# Mutating a minibinder against a 3-keto-disaccharide hydrolase domain

The target was a bacterial 3-keto-disaccharide hydrolase domain-containing protein. Its binding site consisted mostly of loops, mixing charged and polar groups with methionine and aromatic side chains.

Target sequence: MQFTFIRSFPLASLALVLACGPATTTEEADDSTSTATAPVAERAPSQNILTPEEEEAGWTLLFDGATTQGWRGAYRQSFPDSGWTVEDGQLIVLASDGAESHNGGDIITEKEYSNFELTFEFKLTEGANSGVKYFVTEAGDKPAGSAFGLEYQVLDDDKHPDAKMGRDGNRTVGSLYDLIPAKDKLAAPIGEWNTGRILVEGSHVEHWLNGKKVLEYERGSEEFRQLVAQSKYAAPEYNENGRFGEAPKGHILLQDHGNLVAYRDIKIREIPAS

Starting minibinder, 68 residues: MKVEYLPDDEGIHRYLVELDKDETKEEVLKELAKKYNVKVKEENVRKYKVDGKRYLEIDVFPKDILKL

Predicted starting complex, target first:
């Protein structure tokens, strides 16, 4: 006869009752500074929600934390059958195993945008490459699974060889890919969350990383066009359906480059034309 | 030459080639075109020198992959 020592304890059910009471303040026990404890690292804030202030300001969620509603594959009518998953409030591009397996391909918003503010969080794995594109168009005859657009680079600058290519570091995290380097940037360690932000007001564009503006440019300016002419985007294929990067509106795209990257808290605010 | 094929980017096949000290651009492009059965266009080749090593970056669009 076996005797296994088991103590099962019922988990205390915590019924959370939120009462928005009247303005009468009740005295609560202070959560006075306790003795130093291990920091609460990796405590995610409330994910994939809007604060009342964000709702008032006109923010909407592009990712609800649970579904892929509002997204489809680039040059496809539906969301990819593979290559992406939603888990724990995260929109995740899965690693390819280096075989000639099919990645799911890039995903785009069904809606197009012109003037906007976009914020998103991303978490890199070692050596990972992805990207957030904007002003993405589905013009021209090209294979499904990718689309042209302006790219906010998402990259492990330390381990991925692409960080050392291009001009003046213009392929590093937060850069306008192959055009304008992000400067003075402080990326979070691998496996930790970064916050990216893109602001588009008319021709004025900004990239932000972890609360710092890392570049700005005037889309369609002579300076912009000179940068395009010196880049990979000078190739005729990028310009057959209008000048690269100068479409009046376009999709938001998350790039599947075959590396594991997670996204969350993807929020957009459309800015009214002046 | 050491060739790294980067994952498909925007429907483009990208090759990153580290040149050995005595390899020339012309030799490497010819060998790459033959090995991968592609047409290499000069406008889609970029040269880099990083930490004393020489690299070629070659973009091949889908229409140039099926040419004999």
């Amino acid at each position: 006869m076996q005797f296994t020592f088991i103590r099962s304890f019922p988990l205390a059910s915590l019924a959370l009752v939120l009462a928005c009471g009247p303005a009468t303040t009740t005295e609560e026990a202070d959560d006075s500074t306790s003795t130093a404890t291990a920091p609460v690292a990796e405590r995610a804030p409330s994910q994939n929600i809007l604060t009342p202030e964000e709702e008032e300001a006109g923010w909407t969620l592009l990712f609800d934390g649970a579904t892929t509603q509002g997204w489809r594959g680039a040059y496809r009518q539906s969301f990819p059958d593979s290559g992406w998953t939603v888990e724990d409030g995260q929109l995740i591009v899965l690693a390819s195993d280096g075989a000639e397996s099919h990645n799911g391909g890039d995903i785009i918003t069904e809606k197009e945008y012109s003037n906007f503010e976009l914020t998103f969080e991303f978490k890199l794995t070692e050596g990972a490459n992805s990207g957030v594109k904007y002003f993405v168009t589905e013009a021209g005859d090209k294979p499904a699974g990718s689309a042209f657009g302006l790219e906010y680079q998402v990259l492990d600058d330390d381990k991925h060889p692409d960080a050392k290519m291009g001009r003046d570091g213009n392929r590093t995290v937060g850069s306008l890919y192959d055009l304008i380097p992000a400067k003075d940037k402080l990326a979070a360690p691998i496996g930790e969350w970064n916050t990216g932000r893109i602001l588009v007001e008319g021709s004025h564009v900004e990239h932000w990383l972890n609360g710092k503006k890392v570049l700005e440019y005037e889309r369609g300016s002579e300076e912009f066009r000179q940068l395009v002419a010196q880049s990979k985007y000078a190739a005729p294929e990028y310009n057959e359906n209008g000048r690269f990067g100068e479409a009046p509106k376009g999709h938001i795209l998350l790039q599947d480059h075959g590396n594991l990257v997670a996204y969350r808290d993807i929020k957009i605010r459309e800015i009214p034309a002046s | 030459m050491k060739v790294e094929y980067l994952p498909d980017d925007e429907g483009i096949h990208r090759y990153l080639v580290e040149l050995d000290k005595d390899e020339t651009k012309e030799e490497v492009l010819k060998e790459l075109a033959k090995k991968y059965n592609v047409k290499v266009k000069e406008e889609n080749v970029r040269k880099y020198k990083v930490d004393g090593k020489r690299y070629l970056e070659i973009d091949v669009f889908p229409k140039d992959i099926l040419k004999l």

All structures and binding effects described here were computed, not measured. Each round was compared with the reference, the best design up to that point, beginning with the starting minibinder.

## Round 1: Glu57Asp

The Glu57Asp variant showed reduced predicted binding and was set aside. On the binder's fourth strand, either acid formed a salt bridge with target Arg171 and lay near the like charge of target Asp162. With the shorter aspartate, however, the binder shifted, and target Lys232 exchanged its salt bridges to binder Asp9 and Glu10 for one to Asp59. The cost may have come from this rearrangement.

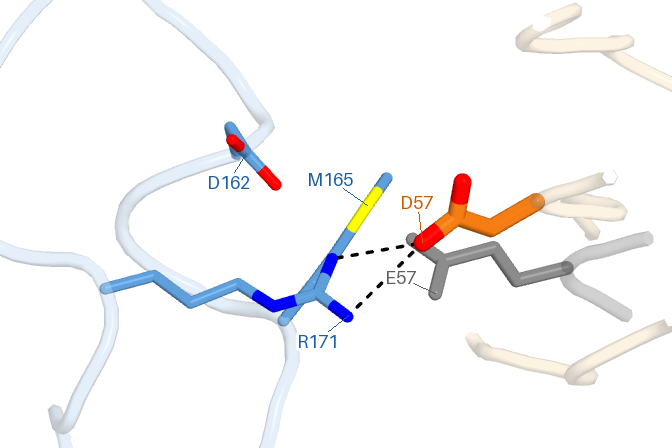
Glu57Asp beside target Asp162, Met165 and Arg171, with the old side chain gray, the new one orange and target residues blue. Only one of the repeated predictions is pictured each time, with dashes for its possible hydrogen bonds; the description keeps to bonds found in a majority of the models.

## Round 2: Asp9Ser

With Asp9Ser, the modelled association seemed to hold, and the reference was kept. This binder loop residue gave up its salt bridge to target Lys232, while serine hydrogen-bonded to target Gln255 and, through the backbone, Ser146. It also rested against target His257. The new contacts apparently just offset the lost charge pair.

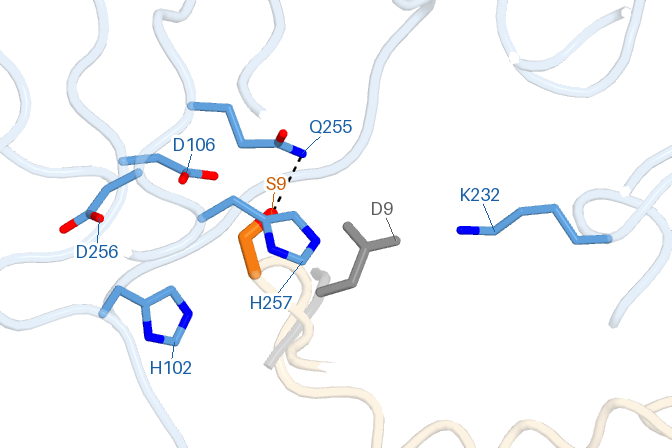
Asp9Ser with target Asp106, Lys232, Gln255 and His257.

## Round 3: Leu16Phe

If the binder carried Leu16Phe, its complex was predicted to form less readily, so leucine stayed. Both side chains reached from the second strand to target Met165, but with phenylalanine the binder moved and its Asp51 lost a salt bridge to target Lys164. The rigid ring may have been too bulky for this patch.

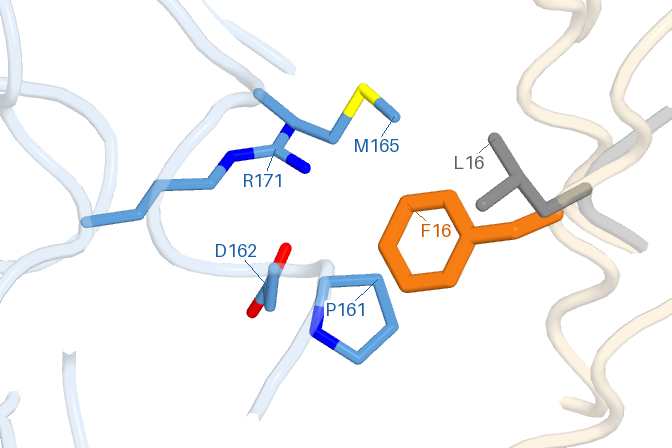
Leu16Phe with target Pro161, Asp162, Met165 and Arg171.

## Round 4: Glu10Gly, Arg14Met, Asn44Leu and Glu57Asp

Glu10Gly, Arg14Met, Asn44Leu and Glu57Asp, when placed in the reference, shifted predicted binding favorably. Binder Glu10 had formed salt bridges with target Lys133 and Lys232, but also lay near the acidic Glu151. In the repositioned binder, Gly10 made backbone hydrogen bonds to target Asp106 and Ala147. Having no side chain, glycine can let a loop approach a surface closely.

On the binder's second strand, Arg14Met sacrificed a hydrogen bond to target Tyr177 but removed a positive charge near target Arg171 and Lys232. Binder loop residue Leu44 only grazed the target, Asp57 kept the bridge to target Arg171, and binder Asp59 gained bonds to target Lys232 and Tyr238. Relief of repulsion plausibly helped, although no single mutation could be credited. All four were carried forward, including Glu57Asp, which had been unfavorable alone.

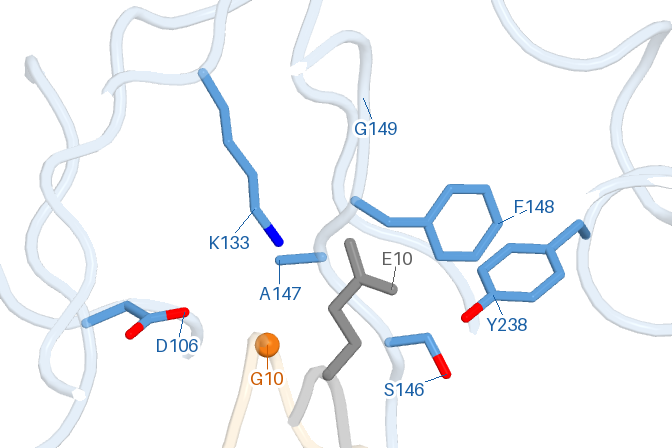
Glu10Gly with target Asp106, Lys133, Ala147, Phe148 and Tyr238.

## Round 5: Asp9Ser

Once Asp9Ser was introduced, the binder was predicted to bind more tightly, and this variant became the reference. After round 4, binder Asp9 had paired with target Lys133 but sat close to the negative Asp106. Serine retained a hydrogen bond to target Gln255 and replaced the repulsion from Asp106 with another hydrogen bond. These new surroundings probably explained why a previously neutral mutation now helped. Next door, binder Asp8 gained a salt bridge to target Arg76.

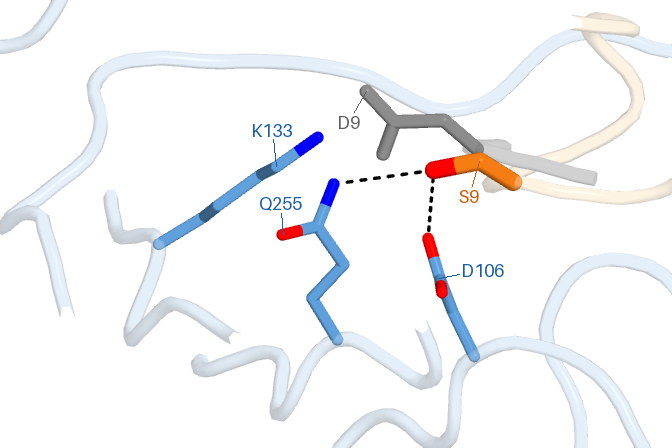
Asp9Ser with target Asp106, Lys133 and Gln255.

## Round 6: Leu6Ser, Glu43Phe, Tyr48Phe and Phe61Met

The Leu6Ser, Glu43Phe, Tyr48Phe and Phe61Met mutations together compromised predicted affinity and were dropped. Binder loop residue Phe61 had touched target Pro143, Ser146, Phe148, Glu237 and Tyr238, whereas methionine reached only Glu237. On the third strand, Phe48 lacked the hydroxyl that had bonded to target Arg171.

First-strand Ser6 gained a hydrogen bond to the backbone of target Asp256, while loop residue Phe43 found no lasting partner. The binder also shifted, breaking the polar contacts of its Asp8 and Ser9. Lost aromatic packing was one plausible cause among several.

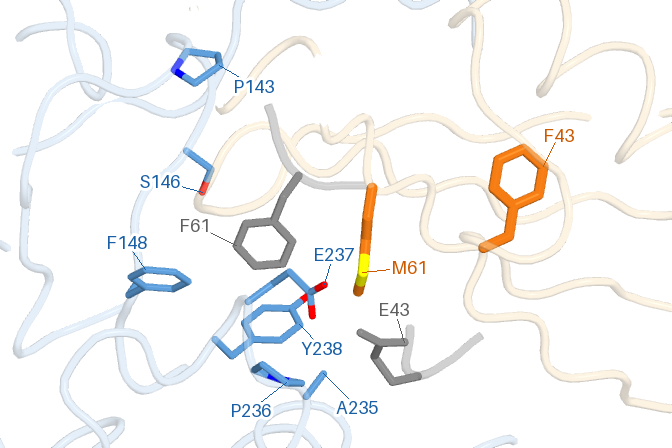
Phe61Met and Glu43Phe with target Pro143, Phe148, Glu237 and Tyr238.

## Round 7: Leu16Phe

The Leu16Phe variant of the current reference showed reduced predicted binding and was not kept. The ring touched target Pro161 and Asp162 as well as Met165. Yet the binder moved, separating its Leu6 from target Asp256 and His257, and its Asp8 from target Arg76. As in round 3, extra bulk here seemed to cost contacts elsewhere.

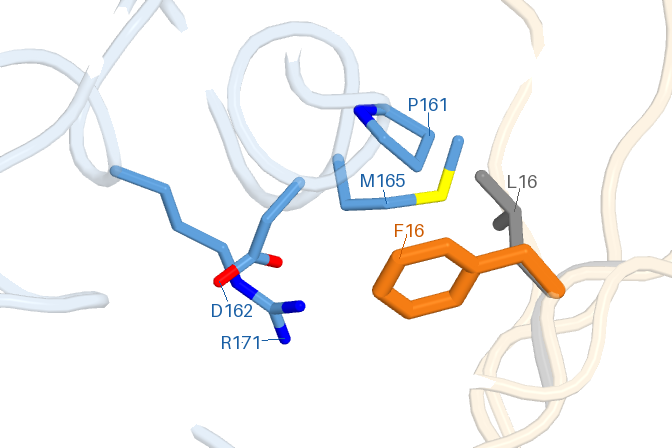
Leu16Phe with target Pro161, Asp162 and Met165, the old binder superimposed on the new pose.

## Round 8: Asp8Tyr, Ser9Asp, Ile12Ser and Tyr48Ile

With Asp8Tyr, Ser9Asp, Ile12Ser and Tyr48Ile, the modelled association seemed to deteriorate sharply, and the reference stood. The variant could not be placed reliably on the target, so its contacts were unknown. Judging from the reference, the mutations removed the acid facing target Arg76, returned a negative charge beside target Asp106, and took away hydrophobic packing against target Tyr238 and a hydrogen bond to target Arg171. Any of these could have contributed.

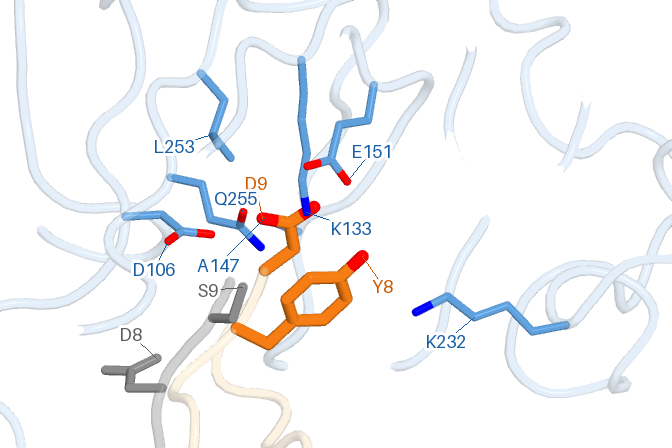
Ser9Asp and Asp8Tyr with target Asp106, Lys133 and Gln255, the variant superimposed on the earlier design's pose.

## Round 9: Tyr48Met

If the binder underwent Tyr48Met, its complex was expected to form less readily, so tyrosine was retained. Methionine still lay against target Met165 and Gly166, but neither packed against nor hydrogen-bonded to target Arg171. The binder shifted, and its Leu6 and Asp8 lost their partners. Hydrophobic contact alone therefore seemed a poor substitute for tyrosine's ring and hydroxyl.

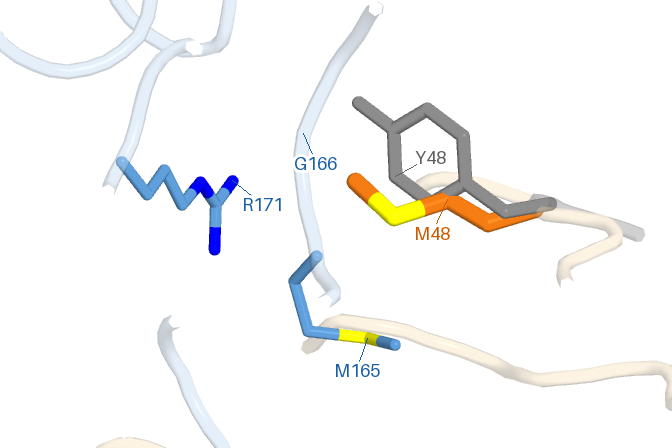
Tyr48Met with target Met165, Gly166 and Arg171, the old binder superimposed on the new pose.

## Round 10: Tyr5Lys, Asp8Tyr, Gly10Glu and Asp57Glu

Placed in the reference, Tyr5Lys, Asp8Tyr, Gly10Glu and Asp57Glu shifted predicted binding unfavorably and were discarded. Position 5, on the binder's first strand, had no stable target contact before or after, and Tyr8 offered nothing in place of the bridge to target Arg76.

Binder Glu10 lost glycine's backbone hydrogen bonds and brought its charge near target Asp106. Binder Glu57 kept its bridge to target Arg171 but approached Asp162. Repulsion and lost loop contacts plausibly combined to displace the binder, though their shares could not be separated.

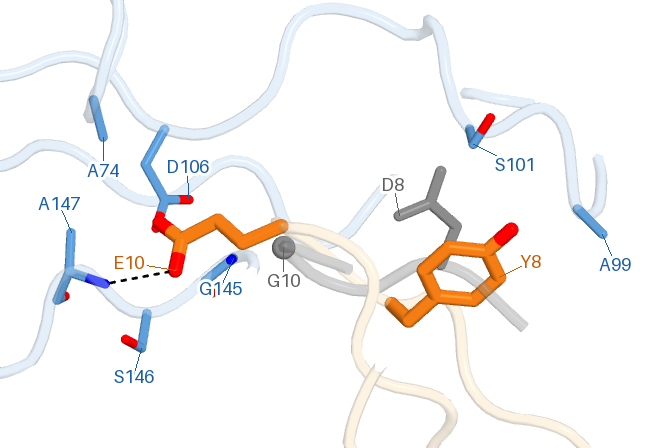
Gly10Glu and Asp8Tyr with target Asp106, Gly145, Ser146 and Ala147, the old binder superimposed on the new pose.

## Round 11: Pro62Gly

Once Pro62Gly was introduced, the binder was predicted to bind far more loosely, so proline stayed. This loop residue had nestled against target Gly145 and Ser146, while glycine made no persistent contact. The bridge from binder Asp8 to target Arg76 also disappeared. Proline restricts the backbone and glycine frees it, so added flexibility may have compounded the lost packing.

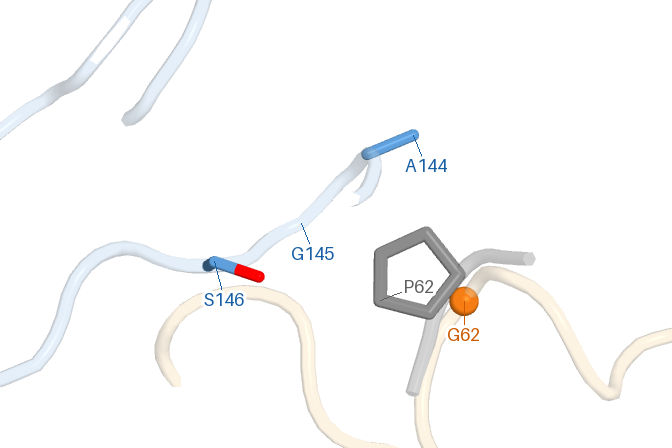
Pro62Gly with target Ala144, Gly145 and Ser146.

## Round 12: Ser9Asn, Lys41Leu, Leu44Gly and Arg46Leu

The Ser9Asn, Lys41Leu, Leu44Gly and Arg46Leu mutations severely compromised predicted affinity and were rejected. In the shifted complex, binder Asn9 contacted target Ser146 and Phe148 instead of Asp106 and Gln255.

The other mutated positions all disengaged. In the binder's loop, Lys41 had paired with target Glu237, and Leu44 had come to rest on target Ala235, Glu237 and Tyr238. Third-strand Arg46 had touched target Lys232 and bonded to the backbone of Ser231. The decline probably reflected several of these losses.

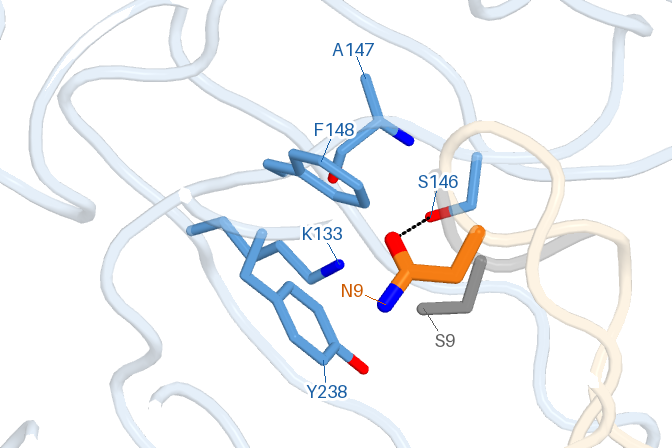
Ser9Asn with target Lys133, Ser146 and Phe148, the old binder superimposed on the new pose.

## Round 13: Asp8Ser

The Asp8Ser variant showed greatly reduced predicted binding and was set aside. Serine lost the salt bridge to target Arg76 and merely brushed target Asn103. Neighboring binder residues Ser9 and Gly10 also lost hydrogen bonds, to target Gln255 and Asp106 respectively. This single mutation suggested that the charge pair helped hold the whole loop in position.

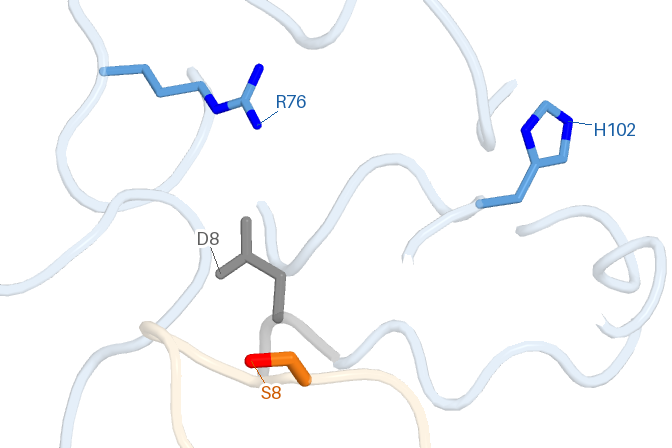
Asp8Ser with target Arg76 and His102.

## Round 14: Glu43Thr

With Glu43Thr, the modelled association seemed to deteriorate markedly, and glutamate was kept. Binder loop residue Glu43 had lain near target Glu237, so removing its charge might have been expected to help. Threonine had no consistent partner, and packing was lost between binder Leu6 and target Asp256, and between binder Phe61 and target Pro143. These modest changes did not explain so large an effect.

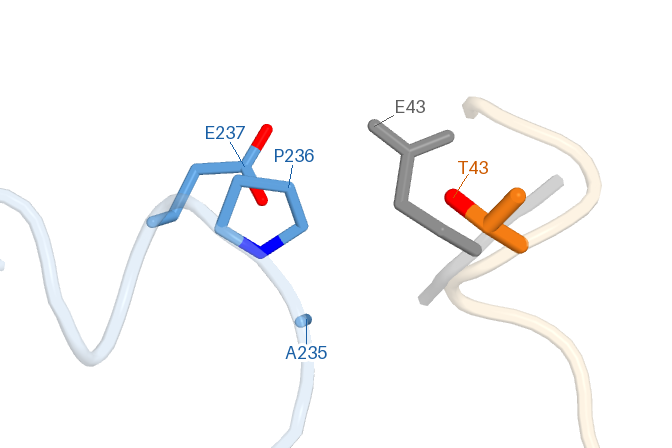
Glu43Thr with target Ala235, Pro236 and Glu237.

## The design with Asp9Ser, Glu10Gly, Arg14Met, Asn44Leu and Glu57Asp

The best design was the reference established in round 5. Its predicted binding was far better than that of the starting minibinder, and its interface was modelled with confidence.

Final sequence: MKVEYLPDSGGIHMYLVELDKDETKEEVLKELAKKYNVKVKEELVRKYKVDGKRYLDIDVFPKDILKL

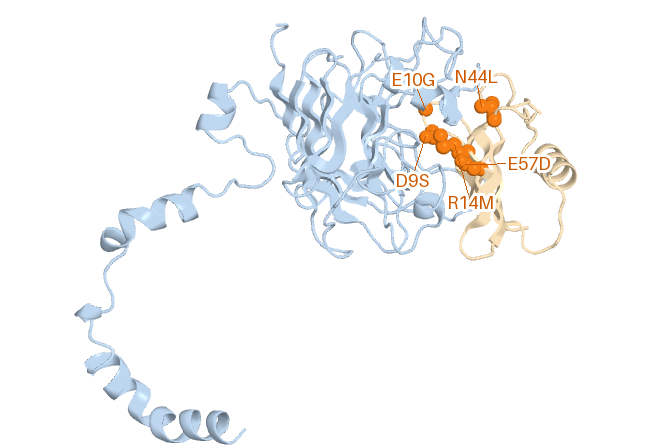
The final complex, with the target pale blue, the binder pale orange and side chains that differ from the start as orange spheres.

The predictions favored a closely fitted binder loop: an acid at position 8 for target Arg76, a small neutral serine at 9 for target Asp106 and Gln255, and glycine at 10 for backbone bonding. Around target Met165, they preferred leucine to phenylalanine at binder position 16, and tyrosine at 48, where it also reached target Arg171. Binder Pro62 suited the target's Gly145 and Ser146.

Further packing came from binder Leu6, Ile12, Leu44 and Phe61, while binder Lys41, Asp51, Asp57 and Asp59 complemented target Glu237, Lys164, Arg171 and Lys232, respectively. None of these was tested alone in the final design.

On the computed evidence, a binder for this target should avoid acids beside target Asp106, extra bulk at position 16, glycine at 62 and loss of the charge at 8. It should also keep Glu43, which the predictions strongly preferred to threonine despite the like charge nearby.